Edits to a minibinder against a coiled coil domain-containing protein

The target is a coiled coil domain-containing protein from Pseudomonadota.

Target sequence: MADLEHYKAKLNAQLDEWKADLDKMRAKADSKSADARKEMNESIEALESKLAQGRSKLEELRGASTEAFESMRAGANNAWDSIKEAFDKAKSKF

Starting binder sequence: ESIEELLIELLDLLKDIQKEAEKEAKELVKKAKKKGKSKKTIEEAKEFAEETVEEAQEAALESFLKGLEEAVEQQQ

Predicted structure:
Amino acid sequence: MADLEHYKAKLNAQLDEWKADLDKMRAKADSKSADARKEMNESIEALESKLAQGRSKLEELRGASTEAFESMRAGANNAWDSIKEAFDKAKSKF
Amino acid sequence: ESIEELLIELLDLLKDIQKEAEKEAKELVKKAKKKGKSKKTIEEAKEFAEETVEEAQEAALESFLKGLEEAVEQQQ
């Protein structure tokens, strides 16, 4: 019980950090052209929706599971691999 | 290992993704300038780098959401 609330607090803190990052992105969008600002705001809205879904889903969590954390970690590693690959390909373009 | 250790590793990985993406973004623009690329090409590299950092944030959040969904489904 107490350990679960501790884990939820840490996960909520991560969601808070992402919210702060989205707020920074929104501030940067104000300095963009009208078309670029629109695209950035649409992406930010999508990420904010996913963030709200994350908070709601976290409230439904009744117990921590090693399989769930392993799945999150595997997905995060896959996301990082994809990003590194995109930057590596971009190096030949620019 | 323990759930707490896995949680700490997950949180560290998620922060590292954003940090490393921002580092790669800066290096891409820096290398384009070092190669003597045109002002237009350097601006295109900046746009690409910004979009890719945003994609990194989205991918990390999506993986987090999928893991939470699996955890809740396992409770059912």

All structures and effects on binding described here are computed rather than measured, and they may be mistaken.

1. The first mutant combines the binder edits L7K, E20D, L28A and A32E, and is predicted to destabilize the complex strongly relative to the starting design, which remains the baseline. It yields no reliable binding geometry. In the baseline's first helix, L7 lies against target Y7, K10, L11 and F69, E20 against target W80, and L28 and A32 near target F94. Putting charges into nonpolar contacts and shortening a leucine are plausible costs, but their effects cannot be separated.

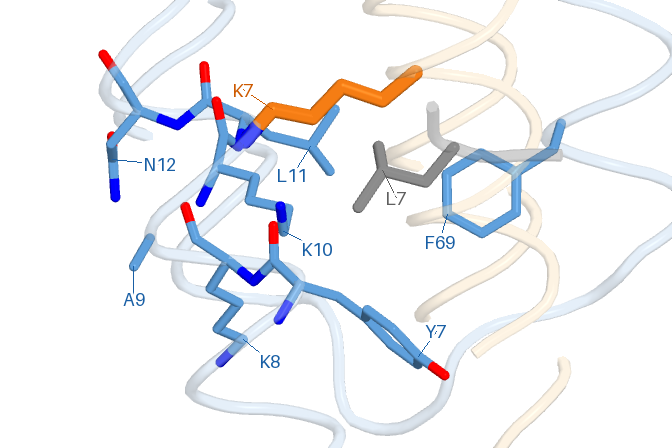
L7K overlaid on the baseline pose near target Y7, K10, L11 and F69, with the old side chain gray, the new one orange and target residues blue. Dashes in these pictures mark polar contacts in a single prediction; the text counts only contacts that most of the models share.

2. E69Q, in the binder's second helix, is computed to be unfavorable. Baseline E69 rests against target K57, whereas the mutant cannot be placed with confidence. Glutamine keeps the approximate shape of glutamate without its charge, so attraction to the lysine may matter, although the baseline shows no salt bridge between them.

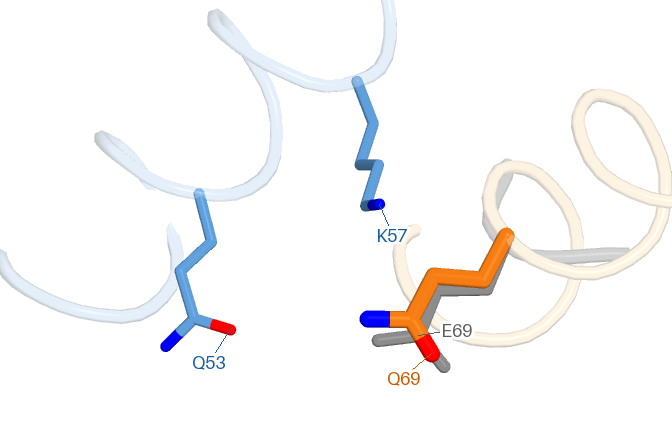
E69Q with target Q53 and K57.

3. Together, L10I, L28N, F64L and L68K are computed to be highly unfavorable, and how this mutant binds is unresolved. All the replaced residues make hydrophobic contacts with the target: L10 with M72, L28 with the patch from F87 to F94, F64 with L11, L15 and W18, and L68 with G54, K57, L58 and M72. Lost nonpolar surface and a lysine near target K57 could both contribute.

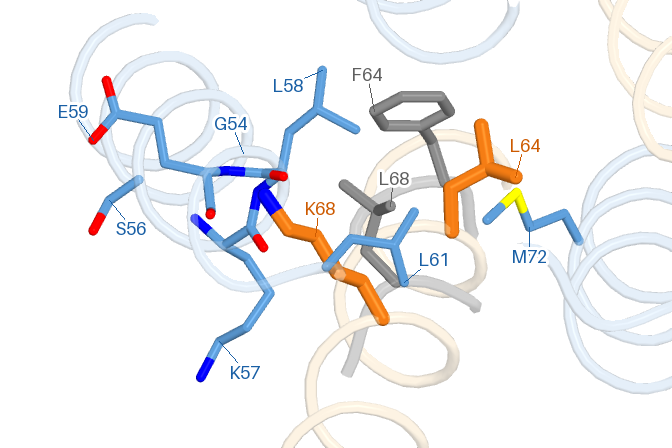
L68K and F64L overlaid on the baseline pose, with target G54, K57, L58, L61 and M72.

4. A25L is predicted to destabilize the complex substantially. Baseline A25, in the first helix, sits against target F87, and no dependable pose emerges with leucine in its place. Although leucine is a natural partner for an aromatic ring, the result suggests that there is room here only for a small residue.

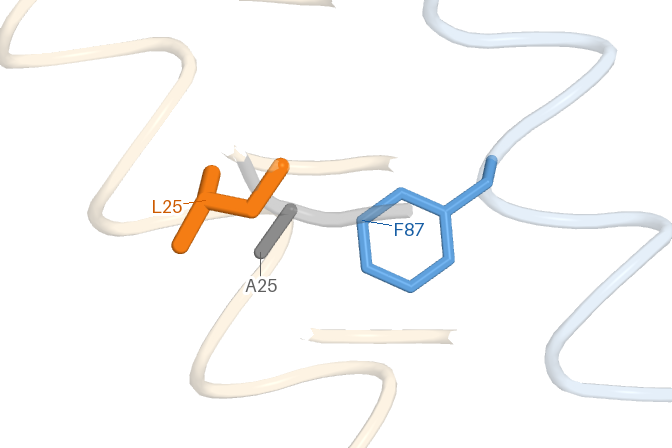
A25L overlaid on the baseline pose beside target F87.

5. The edit A71D is computed to be unfavorable. Baseline A71, late in the second helix, only grazes target L61 and A68, yet the mutant's placement is uncertain. A carboxylate may be poorly solvated beside these nonpolar residues, and aspartate also supports a helix less well than alanine.

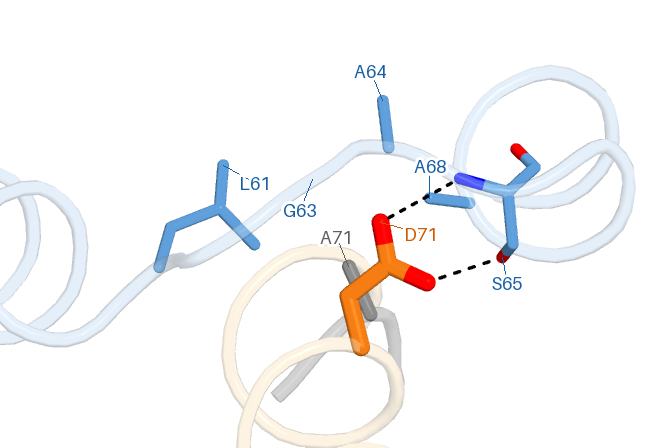
A71D with target L61, G63, A64, S65 and A68.

6. With E70T, the predicted stability of the complex is essentially unchanged. Binder E70 hydrogen-bonds to target S71, which threonine hardly reaches. Elsewhere, binder K35 gains a hydrogen bond to the backbone of target F94. The bond to the serine appears dispensable, and the edit is not retained.

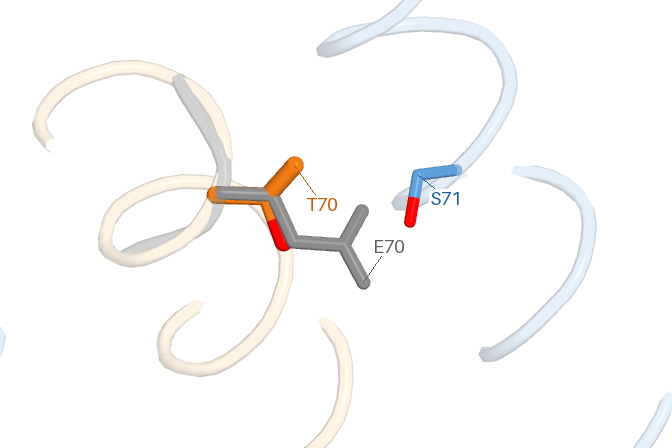
E70T beside target S71.

7. Q18K is computed to be about neutral. In the first helix, Q18 has only marginal contact with target D21, while lysine packs against it and forms a salt bridge. Binder L28 and E44, however, lose contact with target F87 and F94, respectively, and binder E24 comes near the like-charged target D88. These shifts may offset the new ion pair. The starting design remains the baseline.

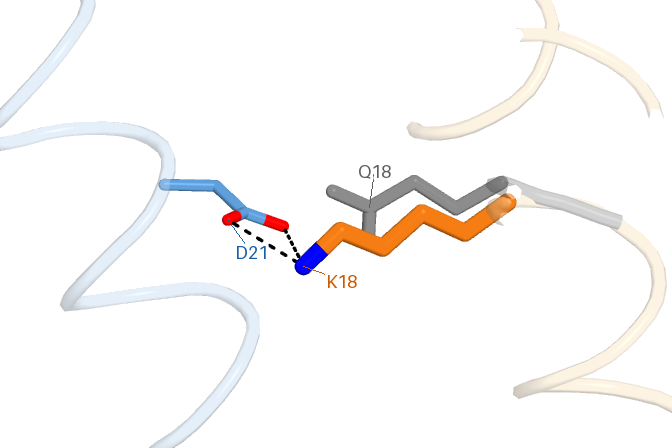
Q18K beside target D21.

8. The combination of E20K, A25G, T41E and S63I is predicted to stabilize the complex substantially. In the second helix, S63 contacts target G75, and isoleucine extends that contact to target M72, plausibly burying more hydrophobic surface. Binder K20 keeps the glutamate's packing on target W80, while G25 and E41 retain only faint contact with target F87 and F94, respectively. Binder L10 gains target F69, but I17, L28 and F48 each lose an aromatic partner. No single edit can be credited, and all four pass into the new baseline.

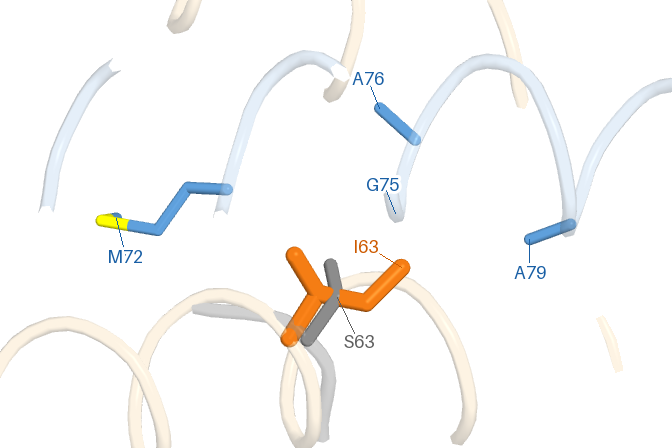
S63I with target M72, G75, A76 and A79.

9. On this background, E70I is computed to be highly unfavorable. Isoleucine trades the hydrogen bond to target S71 for packing on target E67 and A68. Binder L6 also leaves target T66, and binder T52 and A56 leave target I83. Since threonine is tolerated in the starting design, the missing hydrogen bond is an insufficient explanation. The larger, wholly nonpolar branched side chain may instead shift how the helices sit.

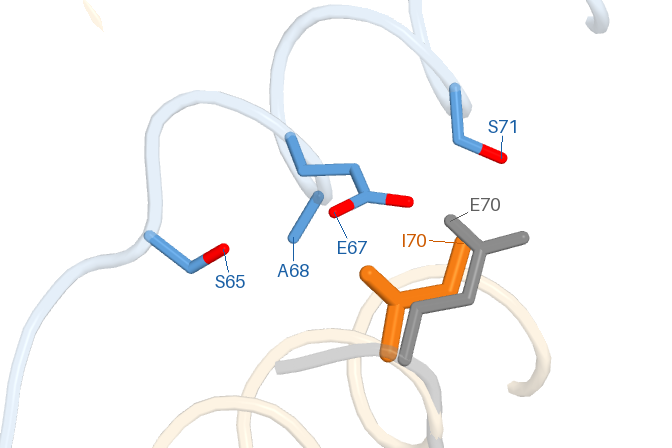
E70I with target S65, E67, A68 and S71.

10. A large destabilization of the complex is predicted for L68F. Binder L68 lies along target G54, K57 and L58. Phenylalanine keeps the last of these but turns toward target L11, L61, F69 and M72, while binder F64 moves from target Q14 toward G54. The ring reaches more hydrophobic partners, but it probably crowds a space that leucine already fits.

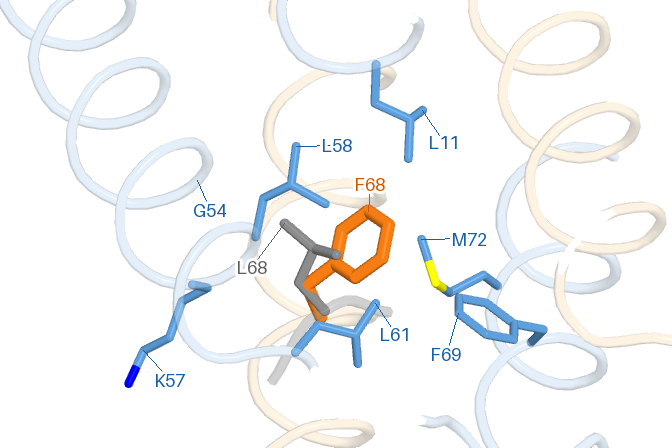
L68F with target L11, G54, K57, L58, L61, F69 and M72.

11. A mutant carrying I3M, K20E, A60V and L68F is computed to be strongly unfavorable. Binder M3 keeps the isoleucine's contacts and adds target S65, V60 stays on target W18, and the restored E20 forms a salt bridge with target K84. Binder F68 again points toward target L11, L61, F69 and M72, and binder L10, L13 and T52 lose contacts. L68F is costly alone and could account for the result, leaving the effects of the other edits open.

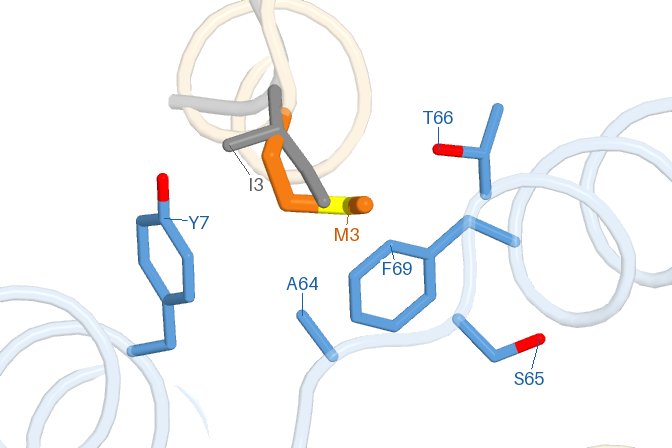
I3M with target Y7, A64, S65, T66 and F69.

12. E69L is predicted to destabilize the complex markedly. Leucine still packs on target K57, as glutamate does, but binder K15, Q18 and T52 lose their respective contacts with target Q14, D21 and I83. Both the polar and the nonpolar uncharged replacements are thus unfavorable, which supports a role for negative charge beside this lysine.

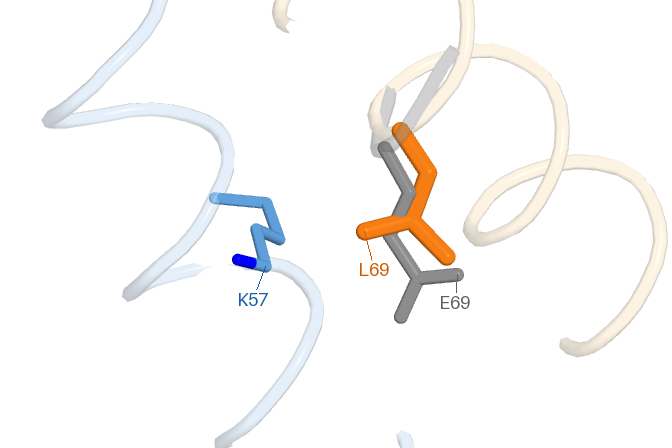
E69L beside target K57.

13. The set I8L, K31R, F64V and Q75L is computed to be very unfavorable. Binder L8 sits closer against target K10, and R31 hydrogen-bonds to the backbone of target K91. Against these gains, V64 keeps only target W18, giving up the phenylalanine's contacts with target L11, Q14 and L15. Binder L75 packs on the target loop at R62 and G63 but cannot make the glutamine's side-chain hydrogen bonds to its backbone. Either loss could contribute, and neither is tested alone.

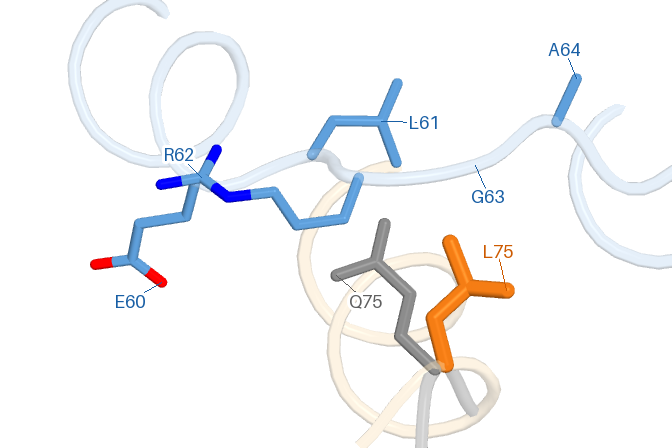
Q75L with target residues E60 to A64.

14. Combining L14D, K20L, K31S and F64R is predicted to destabilize the complex greatly, and no trustworthy pose is obtained. In the baseline, binder L14 and F64 both pack on target W18, K20 lies on target W80, and K31 is near the like-charged target K91. Introducing charges into the hydrophobic contact around the tryptophan at target position 18 is a likely cost, though the combination does not establish it.

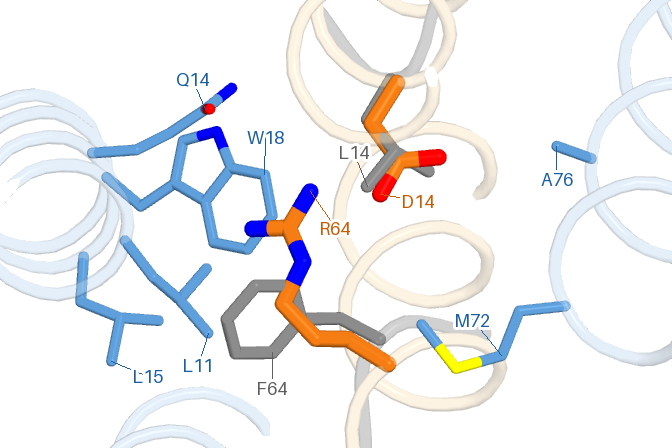
F64R and L14D with target L11, Q14, L15, W18, M72 and A76.

15. L11I, L61M, E70R and Q74M together leave the computed stability about the same. Binder I11 keeps target Q14 but loses K10. Binder M61 keeps target W18 and L47, exchanging K50 and L51 for L22. Binder R70 preserves the hydrogen bond to target S71, and M74 replaces a hydrogen bond to target S65 with packing on E67 and A68. These positions may be tolerant, or gains and losses may cancel. The baseline is kept.

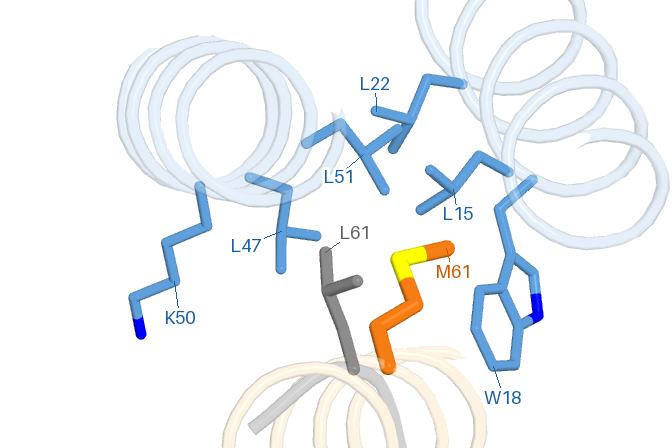
L61M with target L15, W18, L22, L47, K50 and L51.

16. Q75S is predicted to stabilize the complex substantially. Near the binder's C terminus, Q75 hydrogen-bonds to the backbone of target E60, R62 and G63. Serine retains only the bond to target R62 and packs on R62 and G63. Elsewhere, binder L14 gains target A76, F48 regains target F94 and L68 reaches target L11, while E70 loses its bond to target S71. A short polar side chain may let the helix settle more closely while still engaging the loop. The edit is carried forward.

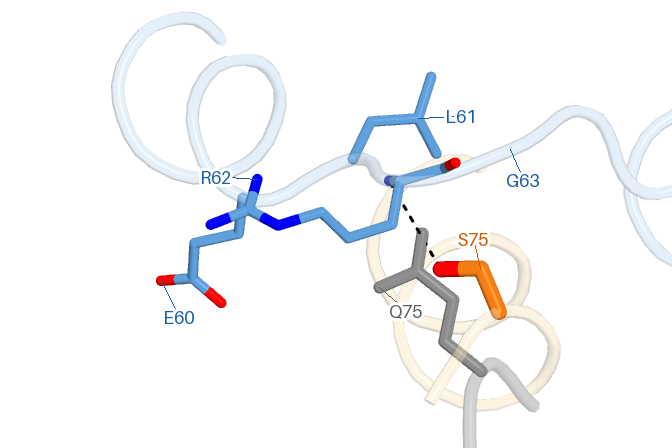
Q75S with target E60, L61, R62 and G63.

The best design is mutant 16, which differs from the start by E20K, A25G, T41E, S63I and Q75S. It is predicted to form a much more stable complex, and its interface is modelled with confidence.

Final binder sequence: ESIEELLIELLDLLKDIQKKAEKEGKELVKKAKKKGKSKKEIEEAKEFAEETVEEAQEAALEIFLKGLEEAVEQSQ

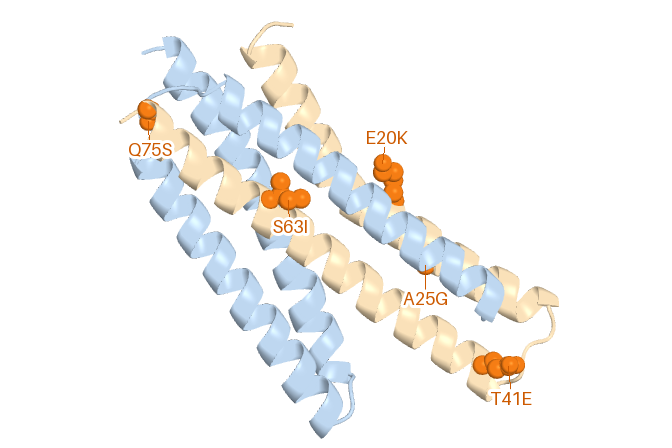
The final complex, with the target pale blue, the binder pale orange and side chains that differ from the start shown as orange spheres.

Against this target, the predictions favor two helices presenting a long, closely fitted hydrophobic face. Binder I3, L7 and L10 cover target F69, while L14, L61 and F64 surround target W18. At the far end, binder L28 and F48 meet the patch formed by target F87, A90 and F94. These assignments rest on the modelled contacts and on combined edits, as does the value of isoleucine at binder position 63 beside target M72.

Single edits give firmer guidance. The predictions favor a small residue at binder position 25, leucine over phenylalanine at 68, glutamate at 69 beside target K57, alanine over aspartate at 71, and serine at 75 against the target loop. Position 70 appears to accept several polar residues, but isoleucine is disfavored. The changes to avoid are extra bulk at tight sites, loss of the charge at 69 and, probably, new charges within the hydrophobic face. An added salt bridge or a wider set of contacts does not by itself improve predicted binding.